The starting design was a 76-residue helical minibinder, set against a cystatin domain-containing protein from Percomorphaceae fishes.

Target: MLPLLLLATLGLGPAASSHHGRPMPGSPYDISKNSAAVQQAVLGAAHSFNSQSNDAFLFKPSAVLRAQQQVVRGIRYIVDFQISRTVCPKRNRTSDLDRCHLQPPGRLAQTFRCHLELWLIPWKPGRETLELQCRSHQQGPVLIQNHV

Starting binder: MKEKLYKFFEKLFEEIDNLKKEDLKDILFKETEDFSEEEFEDFLEVTDEMYEKLNDEQKLKFFYGYVLFKKEREKQ

The predicted pose of the binder on its target:
Amino acid sequence: MLPLLLLATLGLGPAASSHHGRPMPGSPYDISKNSAAVQQAVLGAAHSFNSQSNDAFLFKPSAVLRAQQQVVRGIRYIVDFQISRTVCPKRNRTSDLDRCHLQPPGRLAQTFRCHLELWLIPWKPGRETLELQCRSHQQGPVLIQNHV
Amino acid sequence: MKEKLYKFFEKLFEEIDNLKKEDLKDILFKETEDFSEEEFEDFLEVTDEMYEKLNDEQKLKFFYGYVLFKKEREKQ
């Protein structure tokens, strides 16, 4: 058993890694939570969350918990972060979440924990994908119950 | 038209390790500033093909250089 496994592992035949017609993607790796790319990714996710939300207030990113990047065809970002309700009414703001203060502690304060996967290929318009799942400790994975 | 674009990218990629993302932005902008819609569609197709020839470090540099180029093009 071990001699065959050693031969298989040492058998340096044309493994798929070097002569593939298509390069294999690299593994995801951690990147700075504060990088411009990560900050723009979570901000874009917040805009997606707000566009689908029926809440009376805008939400904004409040913490990045982990950020990863993967070299593929383009770049894939994998980000765990928190999004929190602000004092800005949804109908009065369109894009400048940085100027929106978070709700103070109290009954209007709410935070979701979100997982973002964002795949960007800037030279292929329409191929970009954004997958976002947000949960609170009080609610399950069903996200449509955030009524005003 | 695509033959010129393949040669452009081959030359660009020979030098890419010595370039910064800001240099890539400027080079890509200069090459494409007078392109028609059809020429730009060809540019996008060739970019997609040539990107795969880069190693991972070069892909990162090109990606972020391209993002800067796209922003610059959208301003003008």

The binder's third and fourth helices lay across two neighboring stretches of the target, Val71 to Ile75 and Leu120 to Lys124. Hydrophobic side chains gathered around the target's Trp123, while acidic ones met its Arg73 and Lys124. All structures and effects described here came from computation and interface scoring, not from experiment.

## Candidate 1: positions 64 and 70

The binder received histidine in place of Tyr64 and methionine in place of Lys70. The tyrosine had touched target Ala37 and hydrogen-bonded to Gln69 and Tyr77, while the lysine had grazed Pro122 and Glu128. Predicted affinity was lower. Met70 rested on Pro122, but His64 only brushed Tyr77. The lost hydrogen bonds may have mattered, though neither mutation was isolated.

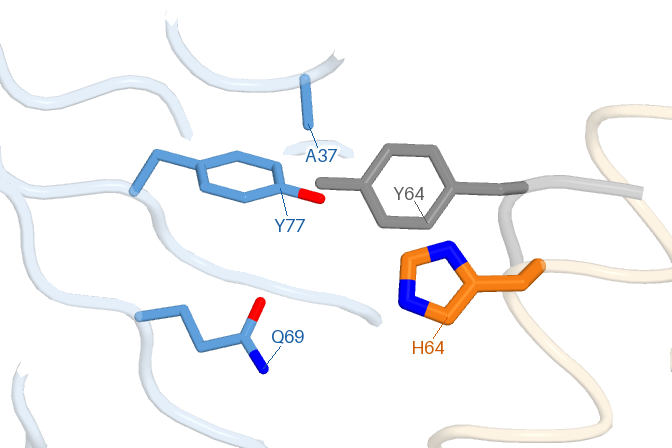
Histidine (orange) in place of Tyr64 (gray), with target Ala37, Gln69 and Tyr77 (blue). These views use one predicted model apiece and draw its polar contacts as dashes; the text counts only contacts that most of the models share.

## Candidate 2: positions 47, 48 and 63

Serines stood in place of Thr47 and Asp48, and leucine in place of Phe63. All three original residues had touched target Trp123. Asp48 had also formed salt bridges with Arg73 and Lys124, and Phe63 had covered Gly74, Ile75, Leu120 and Pro122. The combination was computed to be highly unfavorable. No reliable binding arrangement emerged, perhaps because charge pairing and packing were reduced together.

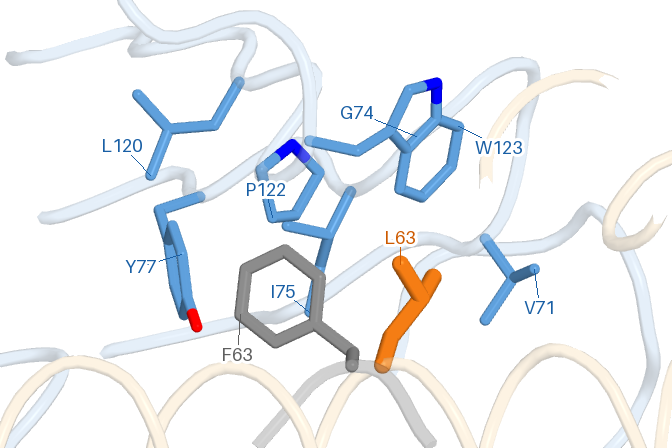
Leucine in place of Phe63, near target Ile75, Leu120, Pro122 and Trp123.

## Candidate 3: position 66

Leucine was tried in place of Tyr66, which had lain against target Pro122 and Trp123. This candidate was inferior by the score. Leucine kept both partners, and binder Lys70 gained packing and a backbone hydrogen bond at Pro122. However, binder Tyr51, Leu60 and Phe62 each lost a contact, suggesting a looser fit in this setting.

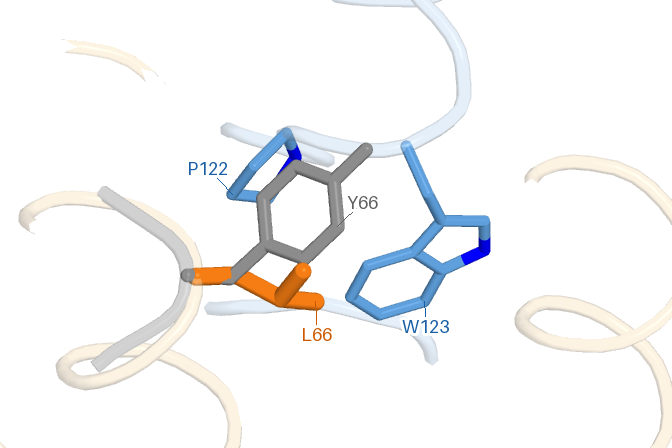
Leucine in place of Tyr66, beside target Pro122 and Trp123.

## Candidate 4: positions 51, 60 and 66

Tryptophan in place of Tyr51 and isoleucine in place of Leu60 accompanied leucine in place of Tyr66. Tyr51 had hydrogen-bonded to the target backbone at Val72 and Gly74 and touched Arg73 and Trp123. Leu60 had met Val71, and Tyr66 had met Pro122 and Trp123. Predicted affinity was higher, and this became the current lead.

The binder shifted. Trp51 kept the Val72 hydrogen bond and added packing there, Ile60 and Leu66 retained their partners, and Asp48 gained a backbone hydrogen bond with target Arg73. Binder Phe62 and Phe63 left Trp123, and Tyr64 lost its bond to Gln69. The broader indole ring plausibly suited the target's loop, although isoleucine could also have contributed.

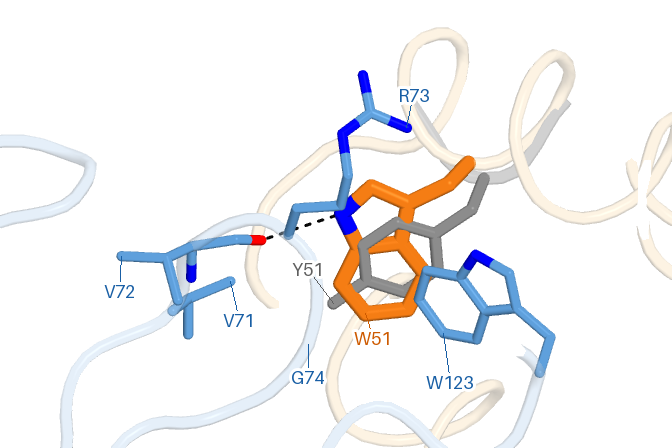
Tryptophan in place of Tyr51, near target Val72, Arg73, Gly74 and Trp123, with the old binder overlaid on the new pose.

## Candidate 5: position 10

The first helix took aspartate in place of Glu10, which had no lasting contact with the target. The mutation was computed to be favorable and joined the current lead. Asp10 also stayed clear of the target, so contacts did not explain the gain.

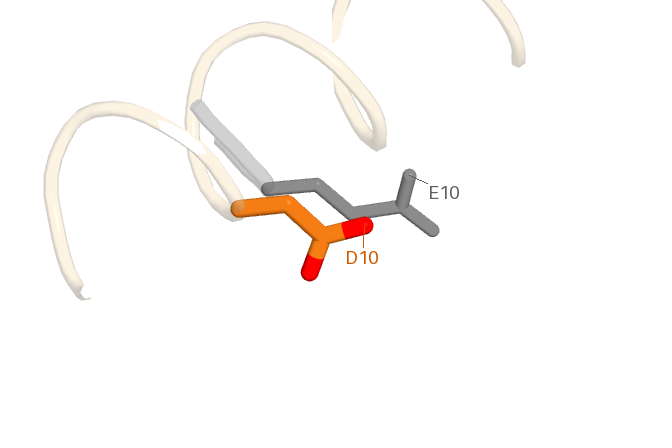
Aspartate in place of Glu10, with no target residue nearby.

## Candidate 6: position 33

Lysine in place of Glu33 reversed a charge on the second helix, away from the interface. Predicted affinity was essentially unchanged, and the current lead stood. Lys33 found no partner. Binder Asp56 lost a hydrogen bond to target Gly26, and Lys70 left Pro122, apparently at little cost.

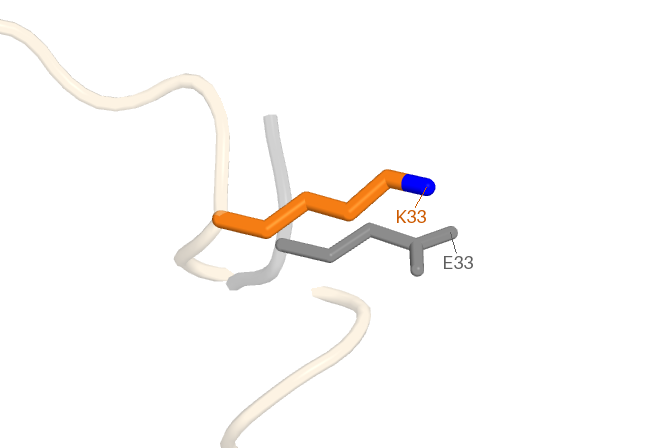
Lysine in place of Glu33, with no target residue nearby.

## Candidate 7: positions 60, 63 and 70

This candidate carried lysine in place of Ile60, threonine in place of Phe63 and leucine in place of Lys70. These had touched, respectively, target Val71, the patch from Gly74 and Ile75 to Leu120 and Pro122, and Pro122 itself. It was far inferior by the score. Its placement was uncertain, possibly because a charge and a small polar group now faced nonpolar surface.

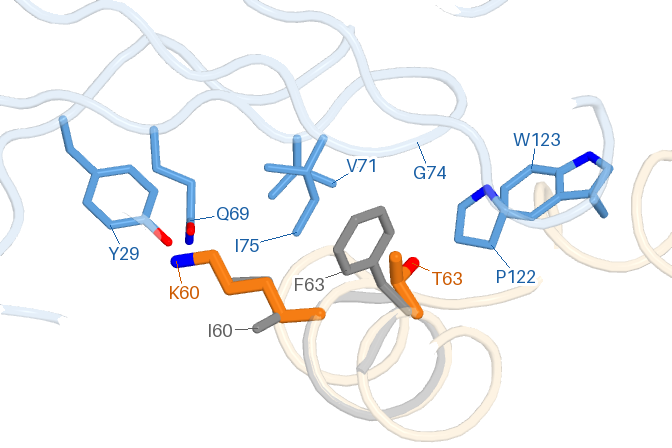
Threonine in place of Phe63 and lysine in place of Ile60, overlaid on the earlier pose near target Val71, Ile75 and Pro122.

## Candidate 8: positions 63 and 66

Leucine in place of Phe63 was paired with glutamine in place of Leu66. Both original residues had touched target Pro122, with Phe63 extending to Gly74, Ile75 and Leu120, and Leu66 to Trp123. Predicted affinity was much lower. The binder could not be placed with confidence, and thinner hydrophobic cover around Pro122 was a likely cause.

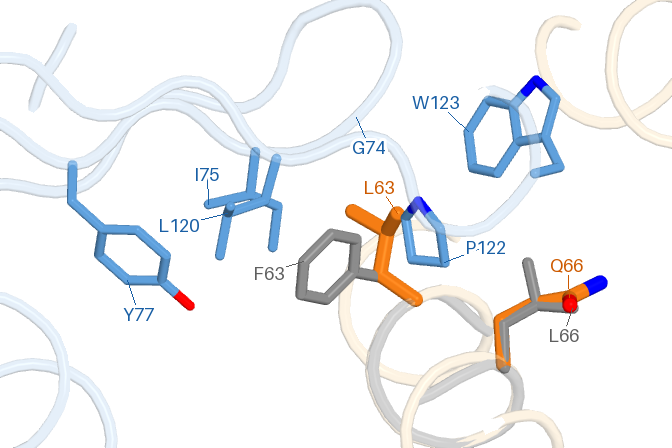
Leucine in place of Phe63 and glutamine in place of Leu66, overlaid on the earlier pose near target Leu120, Pro122 and Trp123.

## Candidate 9: position 56

Glutamine was put in place of Asp56, which had touched target Val71 and hydrogen-bonded to the Gly26 backbone. The mutation was computed to be about neutral and was not kept. Gln56 preserved only the Val71 contact, and binder Lys70 left Pro122, again suggesting that the lost interactions were dispensable.

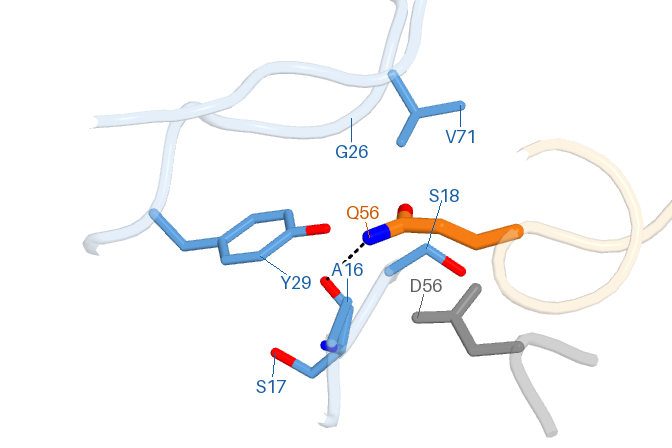
Glutamine in place of Asp56, near target Gly26, Tyr29 and Val71.

## Candidate 10: positions 44 and 52

Isoleucine went in place of Leu44, a neighbor of target Trp123, and phenylalanine in place of Glu52, a salt-bridge partner of Arg73. The pair was computed to be strongly unfavorable. Ile44 touched Trp123 and Lys124, and binder Val67 reached Pro122, but Phe52 found no stable partner. The missing salt bridge or the altered branching at position 44 could have been responsible.

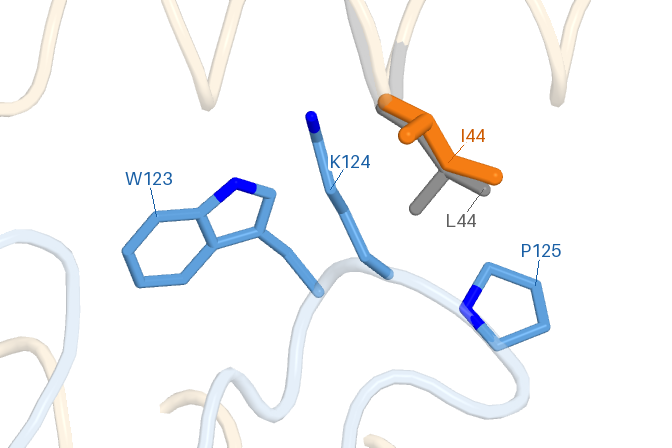
Isoleucine in place of Leu44, near target Trp123, Lys124 and Pro125, with the old binder overlaid on the new pose.

## Candidate 11: positions 48 and 64

The mutations were glutamine in place of Asp48 and leucine in place of Tyr64. The aspartate had paired with target Arg73 and Lys124 and hydrogen-bonded to Trp123, and the tyrosine had bonded to Tyr77. By the score, the result was much inferior. No dependable pose was found. Glutamine cannot form salt bridges, which offered one explanation, though leucine also removed a hydrogen bond.

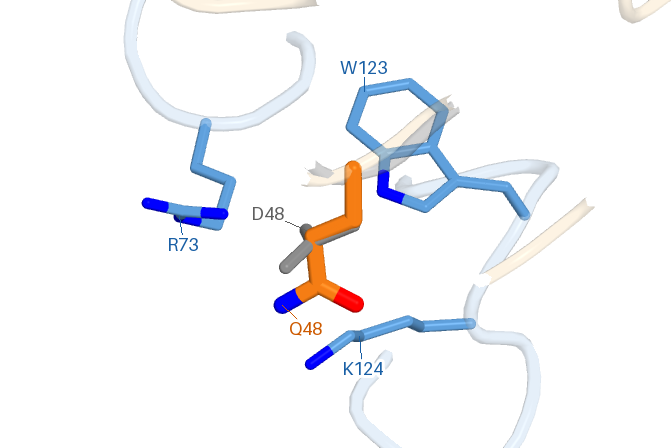
Glutamine in place of Asp48, overlaid on the earlier pose near target Arg73, Trp123 and Lys124.

## Candidate 12: positions 56 and 64

Glutamine in place of Asp56 returned, now with histidine in place of Tyr64. Asp56 had contacted target Gly26 and Val71, and Tyr64 had bonded to Tyr77. The candidate was superior by the score and became the current lead. Gln56 stayed on Val71, His64 only grazed Ala37 and Tyr77, and binder Lys70 left Pro122. Since glutamine alone had been neutral, histidine or the pairing probably helped, for reasons the contacts did not reveal.

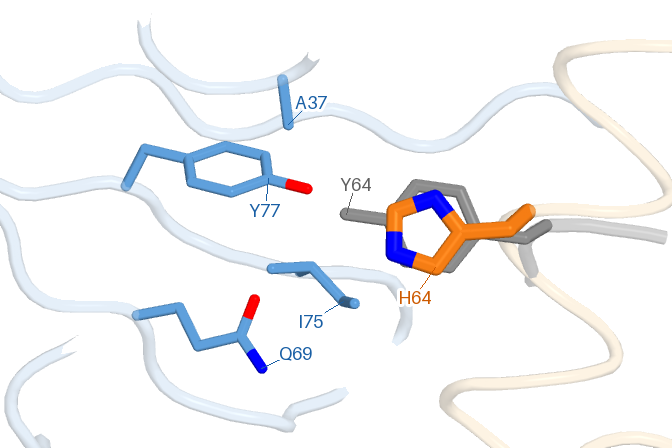
Histidine in place of Tyr64, near target Ala37, Gln69, Ile75 and Tyr77.

## Candidate 13: positions 44, 56 and 63

Valine stood in place of Leu44, phenylalanine in place of Gln56 and histidine in place of Phe63. The outgoing residues had touched target Trp123, Val71 and the patch around Ile75, respectively. Predicted affinity was far lower. Val44 added Lys124, Phe56 added Tyr29, and binder Val67 reached Pro122, while His63 kept most of the patch but lost Tyr77. A polar ring on nonpolar surface may have outweighed the additions.

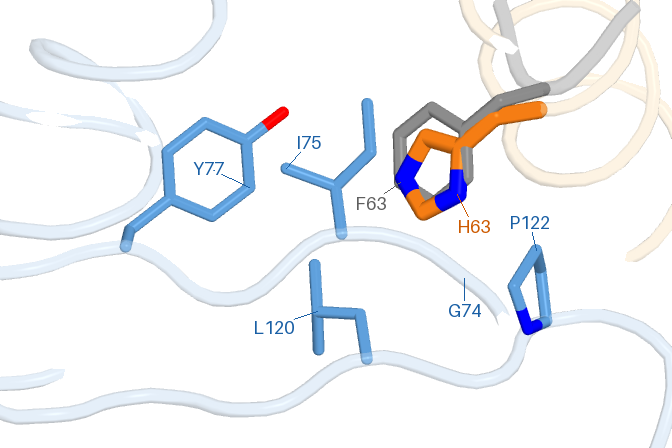
Histidine in place of Phe63, near target Ile75, Tyr77, Leu120 and Pro122.

## Candidate 14: positions 51, 56 and 66

Three starting residues returned: tyrosine in place of Trp51, aspartate in place of Gln56 and tyrosine in place of Leu66. Trp51 had spanned target Val72 to Gly74 and Trp123, Gln56 had touched Val71, and Leu66 had touched Pro122 and Trp123. The reversion was computed to be very unfavorable. Most contacts survived, and binder Phe62 regained Trp123. Tyr51 recovered its Gly74 hydrogen bond but lost packing on Val72, hinting that ring coverage mattered more than the extra bond.

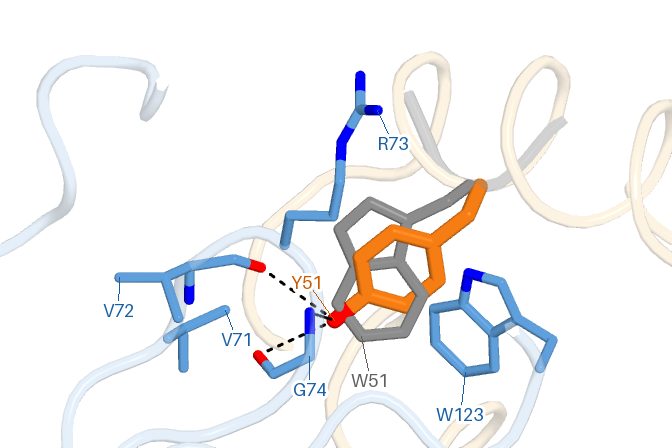
Tyrosine in place of Trp51, near target Val72, Arg73, Gly74 and Trp123.

## Candidate 15: positions 36 and 44

Asparagine in place of Ser36, a loop residue outside the interface, came with glycine in place of Leu44, which had rested on target Trp123. This candidate was markedly inferior by the score. The binder moved, and neither new residue held a contact. Glycine probably both uncovered Trp123 and loosened the binder's helix.

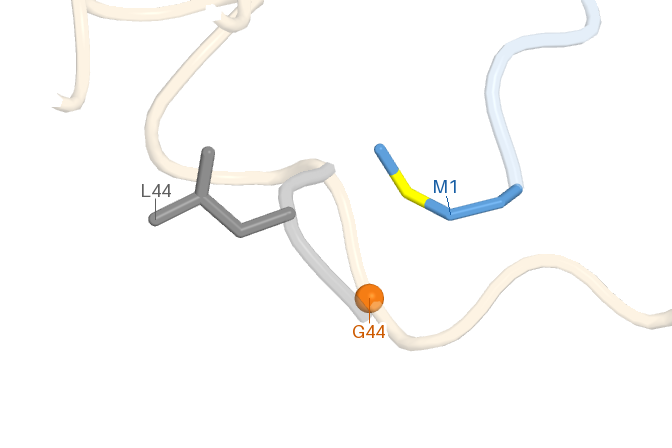
Glycine in place of Leu44, near target Met1, with the old binder overlaid on the new pose.

## Candidate 16: positions 48 and 63

Glycine was put in place of Asp48, which had engaged target Arg73, Trp123 and Lys124, and isoleucine in place of Phe63, which had covered the patch around Ile75. Predicted affinity was much lower. In a shifted pose, Gly48 only skimmed Trp123, and Ile63 gained Trp123 but lost Tyr77 and Leu120. Binder Trp51 slid from Val72 to Val71. Both mutations likely weakened anchoring points.

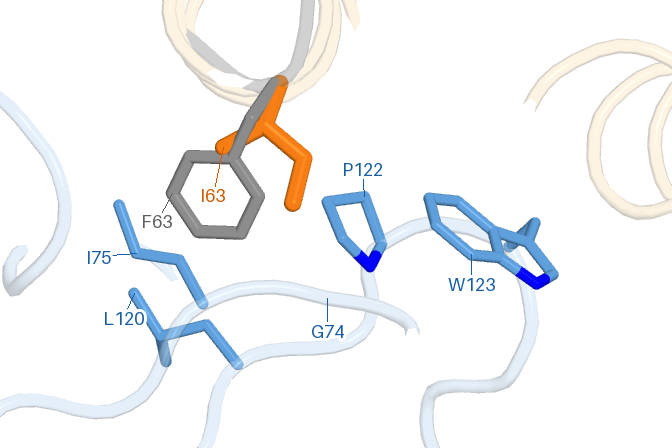
Isoleucine in place of Phe63, near target Ile75, Leu120, Pro122 and Trp123, with the old binder overlaid on the new pose.

## The resulting design

Candidate 12 was the best overall, far superior to the start by the score and with a confidently predicted interface. It carried Asp10, Trp51, Gln56, Ile60, His64 and Leu66.

Final binder: MKEKLYKFFDKLFEEIDNLKKEDLKDILFKETEDFSEEEFEDFLEVTDEMWEKLNQEQKIKFFHGLVLFKKEREKQ

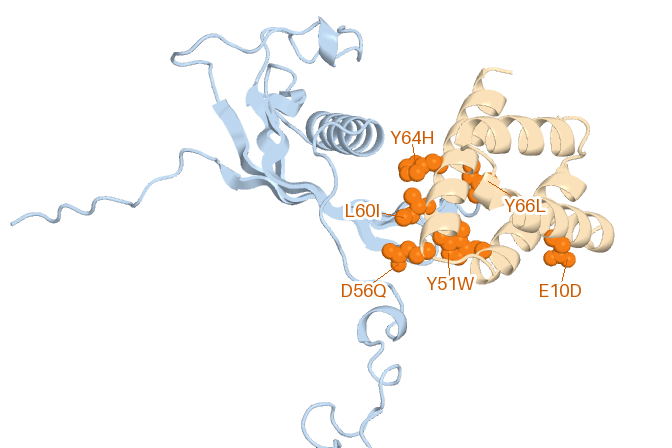
The final complex, with the target pale blue, the binder pale orange and the mutated side chains as orange spheres.

The predictions favored a large nonpolar ring at binder position 63, covering target Gly74, Ile75, Tyr77, Leu120 and Pro122, and tryptophan at 51 along the Val72 to Gly74 loop. They favored acidic residues at 48 and 52 facing Arg73, with Leu44, Thr47 and Leu66 around Trp123, and Gln56, Lys59 and Ile60 against Val71. The preferences for Leu66 and His64 appeared to depend on the accompanying mutations.

The predictions argued against shrinking Phe63 or making it polar, removing either acid, and replacing Leu44 with glycine or a beta-branched residue. Those changes were only ever tested in combinations, so their individual costs remained inferred.